# Study Guide: A Minibinder for the DUF465 Domain-Containing Protein

The target is a DUF465 domain-containing protein from Wenzhouxiangellaceae.

Target sequence: MSQSVIEKFRKFLSREERERILKREKLHKILKKMRKKQKELEEELAECHDVETASKLRKKIRILQEQRRKGTEMLAELRRLARQAEGGSHQSR

Starting binder, a minibinder of 88 residues: SDEEDLKEVIGLLKGIQEFLKGVVDDQGEDDDEDDRRMRRIGDRLLAQLQEYSDDLVEAMKNGASDEELDEKADKIIEIAQKIADIFA

Predicted structure:
């Protein structure tokens, strides 16, 4: 019966599932922007001749690296939760 | 009815395709090689999604068994989830 097919597609397009995907997309885009910003700062650092400016740039890069690490861990967790929500609700032992 | 079910499936498939195309298109518009490669991968996967969608619709029109329709729907969900995993 086509009802099983319809249910599968409705579940994928459900408001909850779409919101989970869009939340991950937003986080993924933020991480991409951070990576680009880090590249820009690294290029600026490579051309920098001033000791104090270089020190400030290195600090900014370190902060971005830590923020990117935390964001990557969060994205991985969101993906794990999405997989758990898809398959785990009918898990019975 | 079978005609109402077919219309519903076509609408849902179009919804899935449009939603995921939005996700793929939202990837950066940078001109570096990695972004161009990711966009090409996304376009290829969206084309596969369209092909699998057309295959399911044709199978429904031809009166395929419930088991065959479920298998084709599973392939569609699988590639839709793959797109979401890669681009979101």

Every structure and every binding outcome below is computed, not measured in a laboratory, so whether any of these designs really binds is unknown.

## Helix 1, helix 3 and the chain end

Trial 1. If L12V and Q27E were made together in the starting design, both on the binder's helix 1, would binding to the target be predicted to suffer?

Result: Yes, binding is predicted to suffer. L12 lies against the target's I6, F9 and R10, while V12 keeps only F9. The binder's V9 also loses its contact with F9. E27 does gain a salt bridge with K32, where Q27 was only just within reach. A likely reason for the loss is that valine, being smaller, covers less of the greasy surface. The starting design remains the current lead.

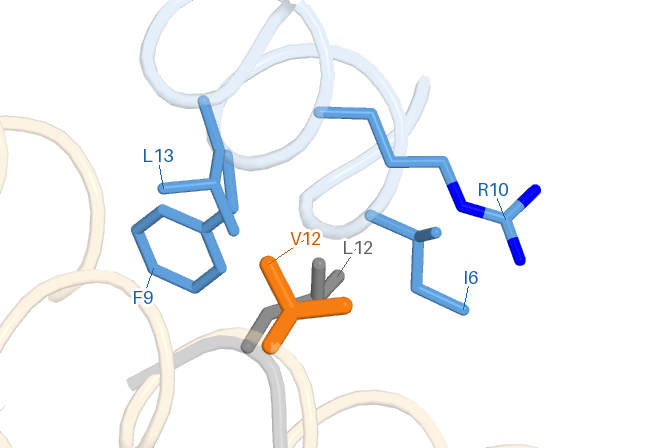
Close-up of L12V, with the old side chain gray, the new one orange and the target's I6, F9, R10 and L13 blue. Dashes in these pictures mark polar contacts in a single prediction; only those that persist from model to model count as bonds in the text.

Trial 2. Does the variant with A80I and A84V on helix 3, plus A88E in the loop at the chain's end, weaken or strengthen the predicted association of the binder with the target?

Result: It weakens it, by prediction. I80 still meets the target's F12 and V84 still meets I21, so the larger side chains reach no new residues. E88 forms a salt bridge with R24, but the backbone hydrogen bond that A88 made to R79 is gone, as is its contact with E25. The lost contacts at the chain end may outweigh the new charge pair, though the three swaps cannot be separated. The current lead is unchanged.

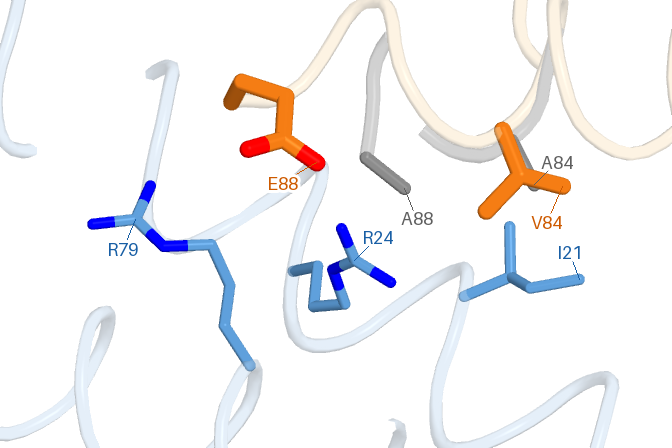
Close-up of A88E and A84V, with the old binder laid onto the new pose and the target's I21, R24 and R79 shown.

Trial 3. What's the predicted verdict on V23H in helix 1 with D66V and I86T in helix 3?

Result: Unfavourable, with weaker predicted binding. H23 touches I21 as well as E25 and adds a hydrogen bond to E25. D66 had hydrogen-bonded to the backbone of the target's M1, and V66 barely reaches that residue. Position 86 sits at the margin before and after. Valine cannot replace the hydrogen bond from D66, which may contribute to the loss, but no swap is isolated. The starting design stays in the lead.

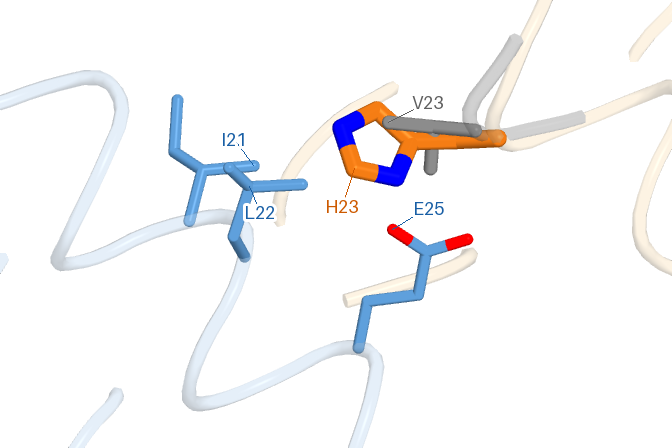
Close-up of V23H beside the target's I21, L22 and E25.

## The acidic residues E17 and E25, and the F12 region

Trial 4. Is the predicted effect on affinity of D26R in helix 1 and Q81Y in helix 3 positive, negative or null?

Result: Positive, by prediction. D26 sits close to the target's E25, a pairing of like charges, and R26 turns it into a salt bridge. Q81 touches only F12, whereas Y81 also covers E17 and E86 and hydrogen-bonds to E17. Replacing repulsion with attraction probably helps, but the two swaps arrive together and share the credit. Both are carried forward in the new current lead.

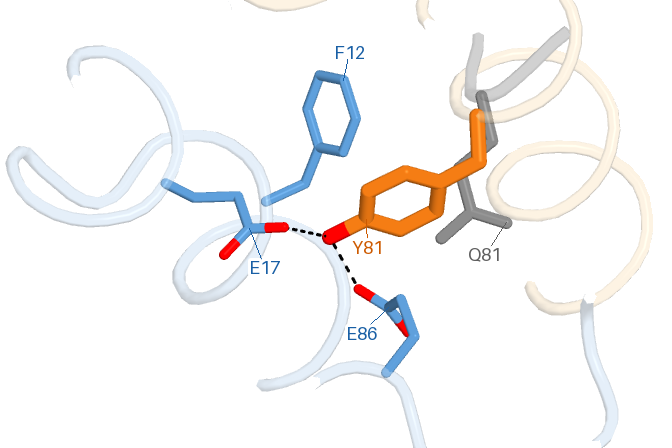
Close-up of Q81Y beside the target's F12, E17 and E86.

Trial 5. Is the variant with G15S, I16N and F19Y, all on helix 1, predicted to improve on the current lead?

Result: No, it's a predicted step backward. I16 rests against F9, F12 and L13, and N16 loses F9. Y19 gives up L22 but gains F12 and L13. S15, like G15, hardly meets L13. Elsewhere, Y81 loses its hydrogen bond to E17. Placing a polar asparagine against a greasy patch is a plausible cause, though not an isolated one. The lead from trial 4 stands.

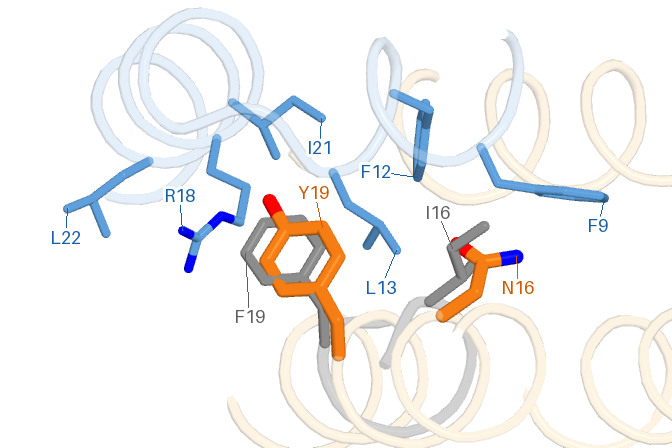
Close-up of F19Y and I16N beside the target's F9, F12, L13, R18, I21 and L22.

Trial 6. If F19Y and L20F in helix 1 were made with I86Y in helix 3, would predicted binding to the target suffer?

Result: Yes, and by a large margin in the prediction. Y19 gains a hydrogen bond to the backbone of R18 but loses L22. F20 keeps F12 and adds I21, while Y86, like I86, stays at the edge of H28. Contacts from A84 and A88 to I21 disappear. These modest changes don't explain so large a drop. The current lead is kept.

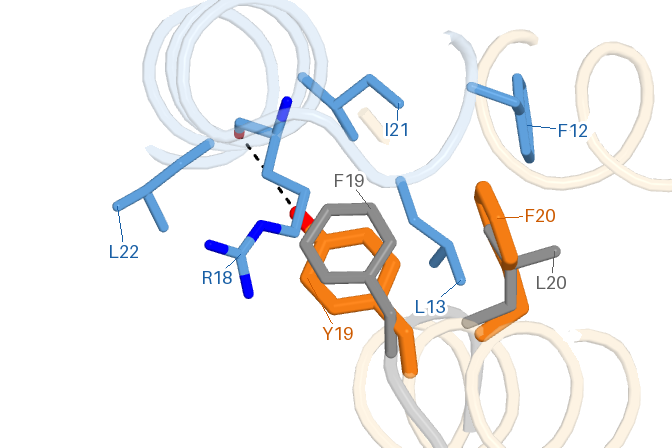
Close-up of F19Y and L20F beside the target's F12, L13, R18, I21 and L22.

## The patch around V5, I6 and F9

Trial 7. Does the variant with D5N and R26I in helix 1 and A73V in helix 3 weaken or strengthen the predicted association with the target?

Result: It weakens it greatly, by prediction. N5 keeps I6 but loses S2. I26 still touches E25 but has no charge to pair with it. V73 meets the same V5 and F9 that A73 did, yet V9 loses F9 and L12 loses I6 nearby. Losing the charge pair at E25 may be part of the cause, but the trio hides each swap's share. Nothing is carried forward.

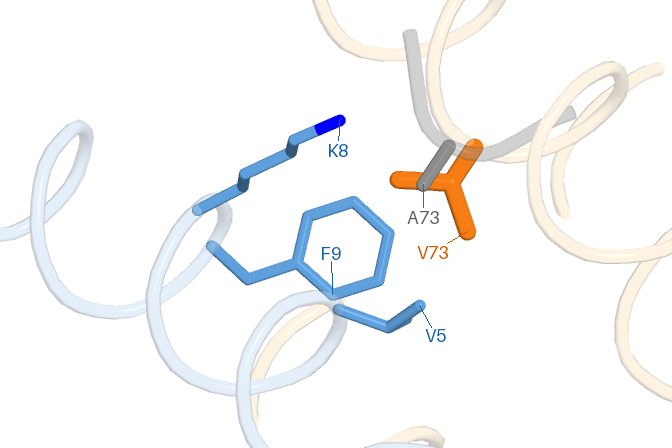
Close-up of A73V beside the target's V5, K8 and F9.

Trial 8. What's the predicted verdict on L13E in helix 1 with A73G in helix 3?

Result: Neutral; predicted binding is about unchanged. E13 still touches F9, as L13 did. G73 scarcely reaches V5 or F9, where A73 had been in contact with both. V9 loses F9, L12 loses I6, and D70 loses its hydrogen bond to S4. The contacts alone would suggest some cost, so they don't account for the steady result. The current lead keeps L13 and A73.

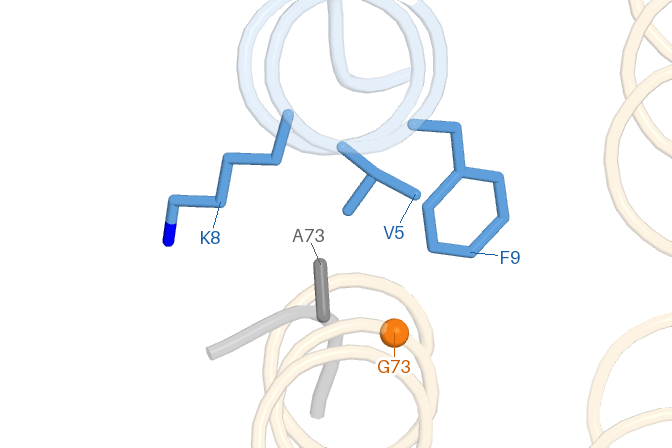
Close-up of A73G beside the target's V5, K8 and F9.

Trial 9. Is the predicted effect on affinity of V9F in helix 1 and A73Y in helix 3 positive, negative or null?

Result: Negative, and strongly so in the prediction. The phenylalanine now at binder position 9 keeps the target's F9 but loses I6. Y73 trades F9 for M1 while holding V5. D5, E8 and L12 all lose I6 as well. Two bulky rings added to this patch may crowd out its earlier contacts, though neither is tested alone. The current lead is unchanged.

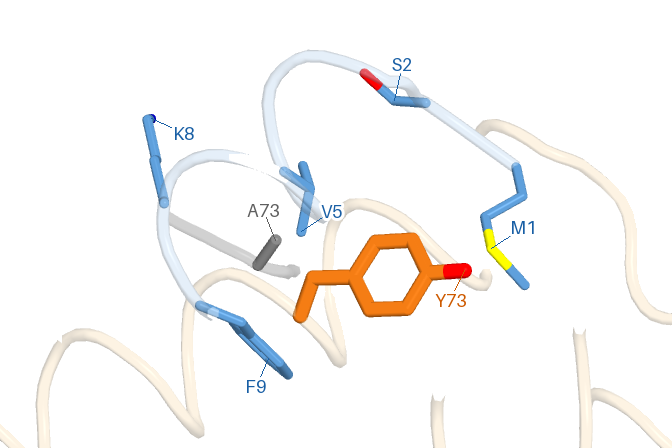
Close-up of A73Y beside the target's M1, S2, V5, K8 and F9.

## The basic stretch from H28 to K36, and nearby positions

Trial 10. Is the variant with Q27M in helix 1, D34E in helix 2 and A84V in helix 3 predicted to improve on the current lead?

Result: Yes, a predicted improvement. M27 lies along H28, K29 and K32 and keeps the backbone hydrogen bond to K32 that Q27 had. E34 forms a salt bridge with R35, where D34 had no steady contact. V84 covers F12 as well as I21, though A84's backbone hydrogen bond to R24 is lost. More greasy cover and an extra charge pair offer a plausible reason, shared among the three. All three swaps join D26R and Q81Y in the new current lead.

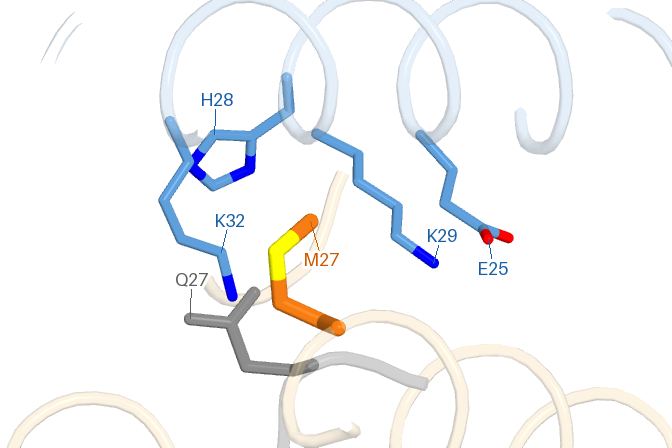
Close-up of Q27M beside the target's E25, H28, K29 and K32.

Trial 11. If E33D in helix 2 and E78A in helix 3 were made, would predicted binding to the target suffer?

Result: No, it is predicted to hold about steady. Neither residue has a steady contact with the target before or after, which probably explains why little changes. The current lead stays as it is.

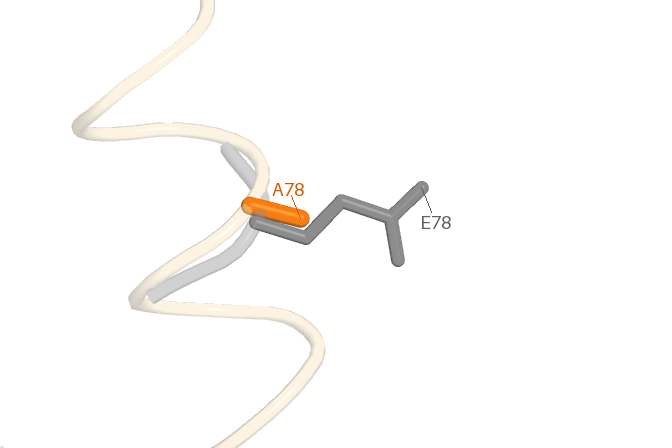
Close-up of E78A, with no target residue close enough to be drawn.

Trial 12. Does the variant with L13T and V23I in helix 1 and E51S in helix 2 weaken or strengthen the predicted association with the target?

Result: It does neither to any clear degree, by prediction. T13 still touches F9, and I23 still touches E25. Position 51 has no steady target contact in either form. Keeping the main contacts at 13 and 23 fits the flat outcome. The current lead is retained.

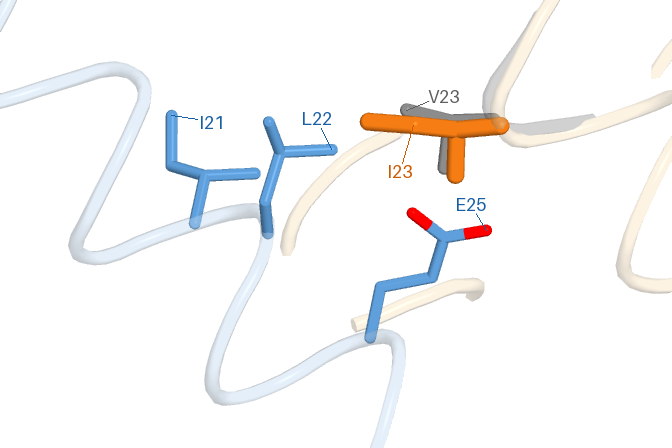
Close-up of V23I beside the target's I21, L22 and E25.

## F9, E25 and their surroundings

Trial 13. What's the predicted verdict on K7Q and L13T, both in helix 1?

Result: Neutral; predicted binding is about the same. Position 7 has no steady target contact as lysine or glutamine. T13 again holds F9, although I77 loses F12. A smaller, more polar residue at 13 seems to be tolerated, perhaps because the contact with F9 survives. The current lead carries on.

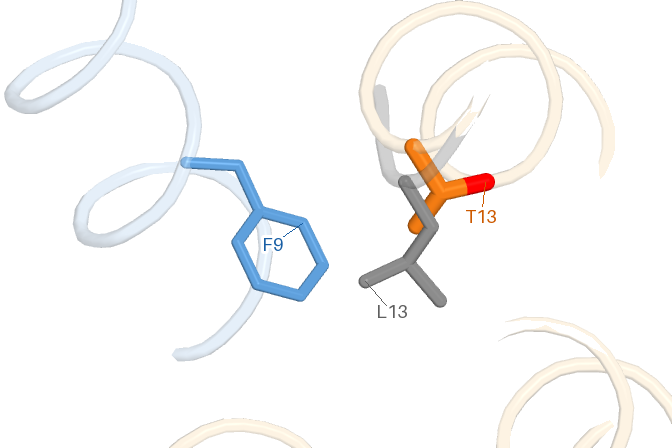
Close-up of L13T beside the target's F9.

Trial 14. Is the predicted effect on affinity of R26D in helix 1, E34D in helix 2 and Y81K in helix 3 positive, negative or null?

Result: About null, by prediction. D26 again faces E25 with like charge, but now forms a salt bridge with K29. D34 hardly reaches R35, so that salt bridge is lost. K81 gives up F12 and E17 and forms a salt bridge with E86 instead. New charge pairs may offset the lost ones. The current lead keeps R26, E34 and Y81.

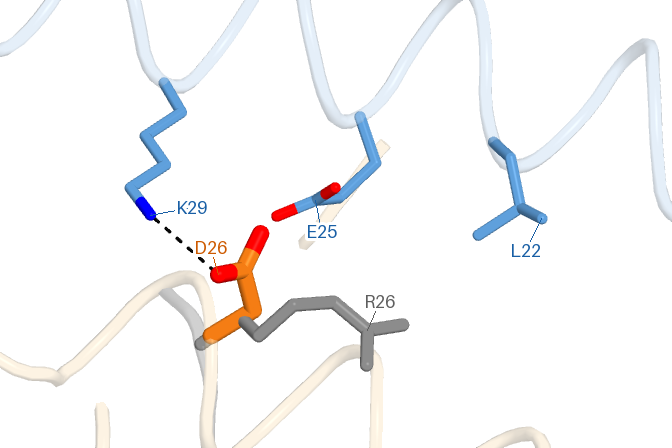
Close-up of R26D beside the target's L22, E25 and K29.

Trial 15. Is the variant with L12V in helix 1 and I76K and V84I in helix 3 predicted to improve on the current lead?

Result: No, it's a predicted step backward. V12 once more keeps F9 but loses I6 and R10, as in trial 1. K76 still touches F9, and I84 holds the same F12 and I21 as V84. L20 loses F12, and hydrogen bonds from D70 to S4 and from Y81 to E17 are lost. The reduced greasy cover at 12 is a plausible contributor, but I76K cannot be ruled out. The current lead stands.

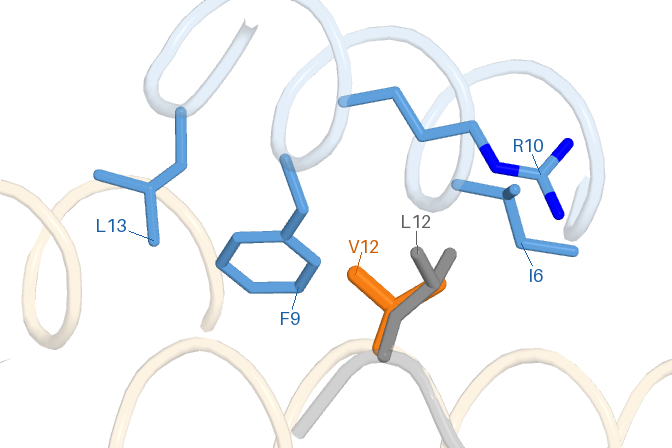
Close-up of L12V, made in the later lead, beside the target's I6, F9, R10 and L13.

## From F12 to the target's first residues

Trial 16. If D2A in helix 1 and I77V in helix 3 were made, would predicted binding to the target suffer?

Result: No, it is predicted to hold about steady. Position 2 has no steady target contact in either form. I77 touches F9 and F12, while V77 keeps only F9. Valine is still greasy, which may be enough here. The current lead is unchanged.

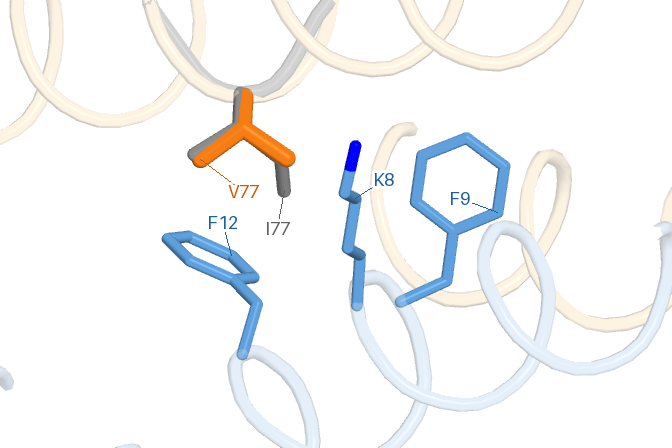
Close-up of I77V beside the target's K8, F9 and F12.

Trial 17. Does the variant with L20F in helix 1 and D70W in helix 3 weaken or strengthen the predicted association with the target?

Result: Neither, to any clear degree, by prediction. F20 keeps F12 and adds I21. D70 has a hydrogen bond to S4 and a salt bridge with the target's K8; W70 loses both but lies against the same two residues. The broad tryptophan contact may make up for the lost polar ones. The current lead keeps L20 and D70.

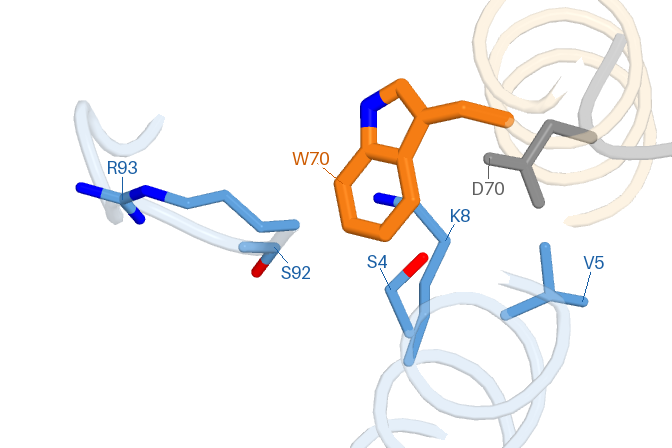
Close-up of D70W, with S4, V5 and K8 among the target residues drawn.

Trial 18. What's the predicted verdict on E8K in helix 1 with L69I in helix 3?

Result: Neutral; predicted binding is about unchanged. E8 touches I6 and forms a salt bridge with R10. The lysine now at binder position 8 keeps I6 but faces R10 with like charge. I69, like L69, sits at the margin of V5. The contacts don't explain why losing the charge pair costs so little. Neither swap is carried forward.

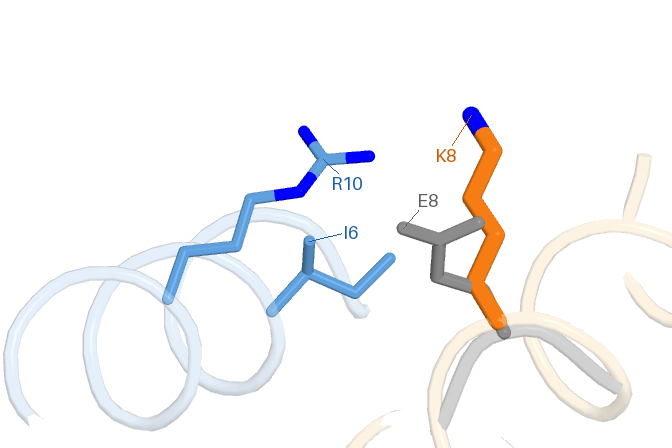
Close-up of E8K beside the target's I6 and R10.

The overall best is therefore the lead set in trial 10. It carries D26R, Q27M, D34E, Q81Y and A84V, and is predicted to bind far better than the starting design.

Final design: SDEEDLKEVIGLLKGIQEFLKGVVDRMGEDDDEEDRRMRRIGDRLLAQLQEYSDDLVEAMKNGASDEELDEKADKIIEIAYKIVDIFA

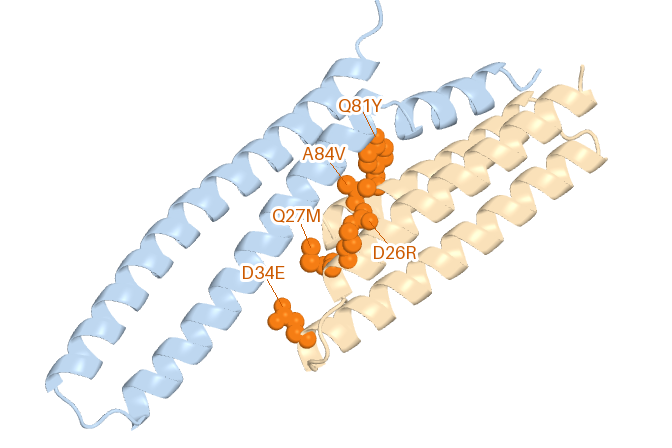
The whole final complex, with the target pale blue, the binder pale orange and the side chains that differ from the start as orange spheres.

## What this target wants from a binder

The predictions favor a greasy face built from helices 1 and 3. The binder's V9, L12, I16, F19, L20, I76, I77, A80 and V84 cover the target's I6, F9, F12 and I21. Leucine at 12 looks worth keeping, since both groups containing L12V do worse. Asparagine at 16 and tyrosine at 19 also appear only in losing groups, though neither is isolated. Not every greasy position is strict: 13 accepts threonine or glutamate, and 77 accepts valine, without clear predicted cost.

Position 73 seems to suit a small residue. Glycine holds steady there, while valine and tyrosine each appear in groups with large predicted losses.

Around this core, the target's many lysines and arginines favor acidic partners, such as E34 for R35, D35 for K32 and K36, and D74 for K8. Single pairs can be replaceable, as E8K and D70W suggest. Near E25 and E17, R26 and Y81 serve the final design well, yet aspartate and lysine there, made together with E34D, do about as well. An uncharged isoleucine at 26 appears only in a group that does far worse.

What to avoid, as far as the predictions go, is trimming L12, adding bulk at 73, or placing polar groups against the F9 and F12 patch without checking the position first. Because most swaps were made in groups, these lessons are leanings, and single swaps would test them best.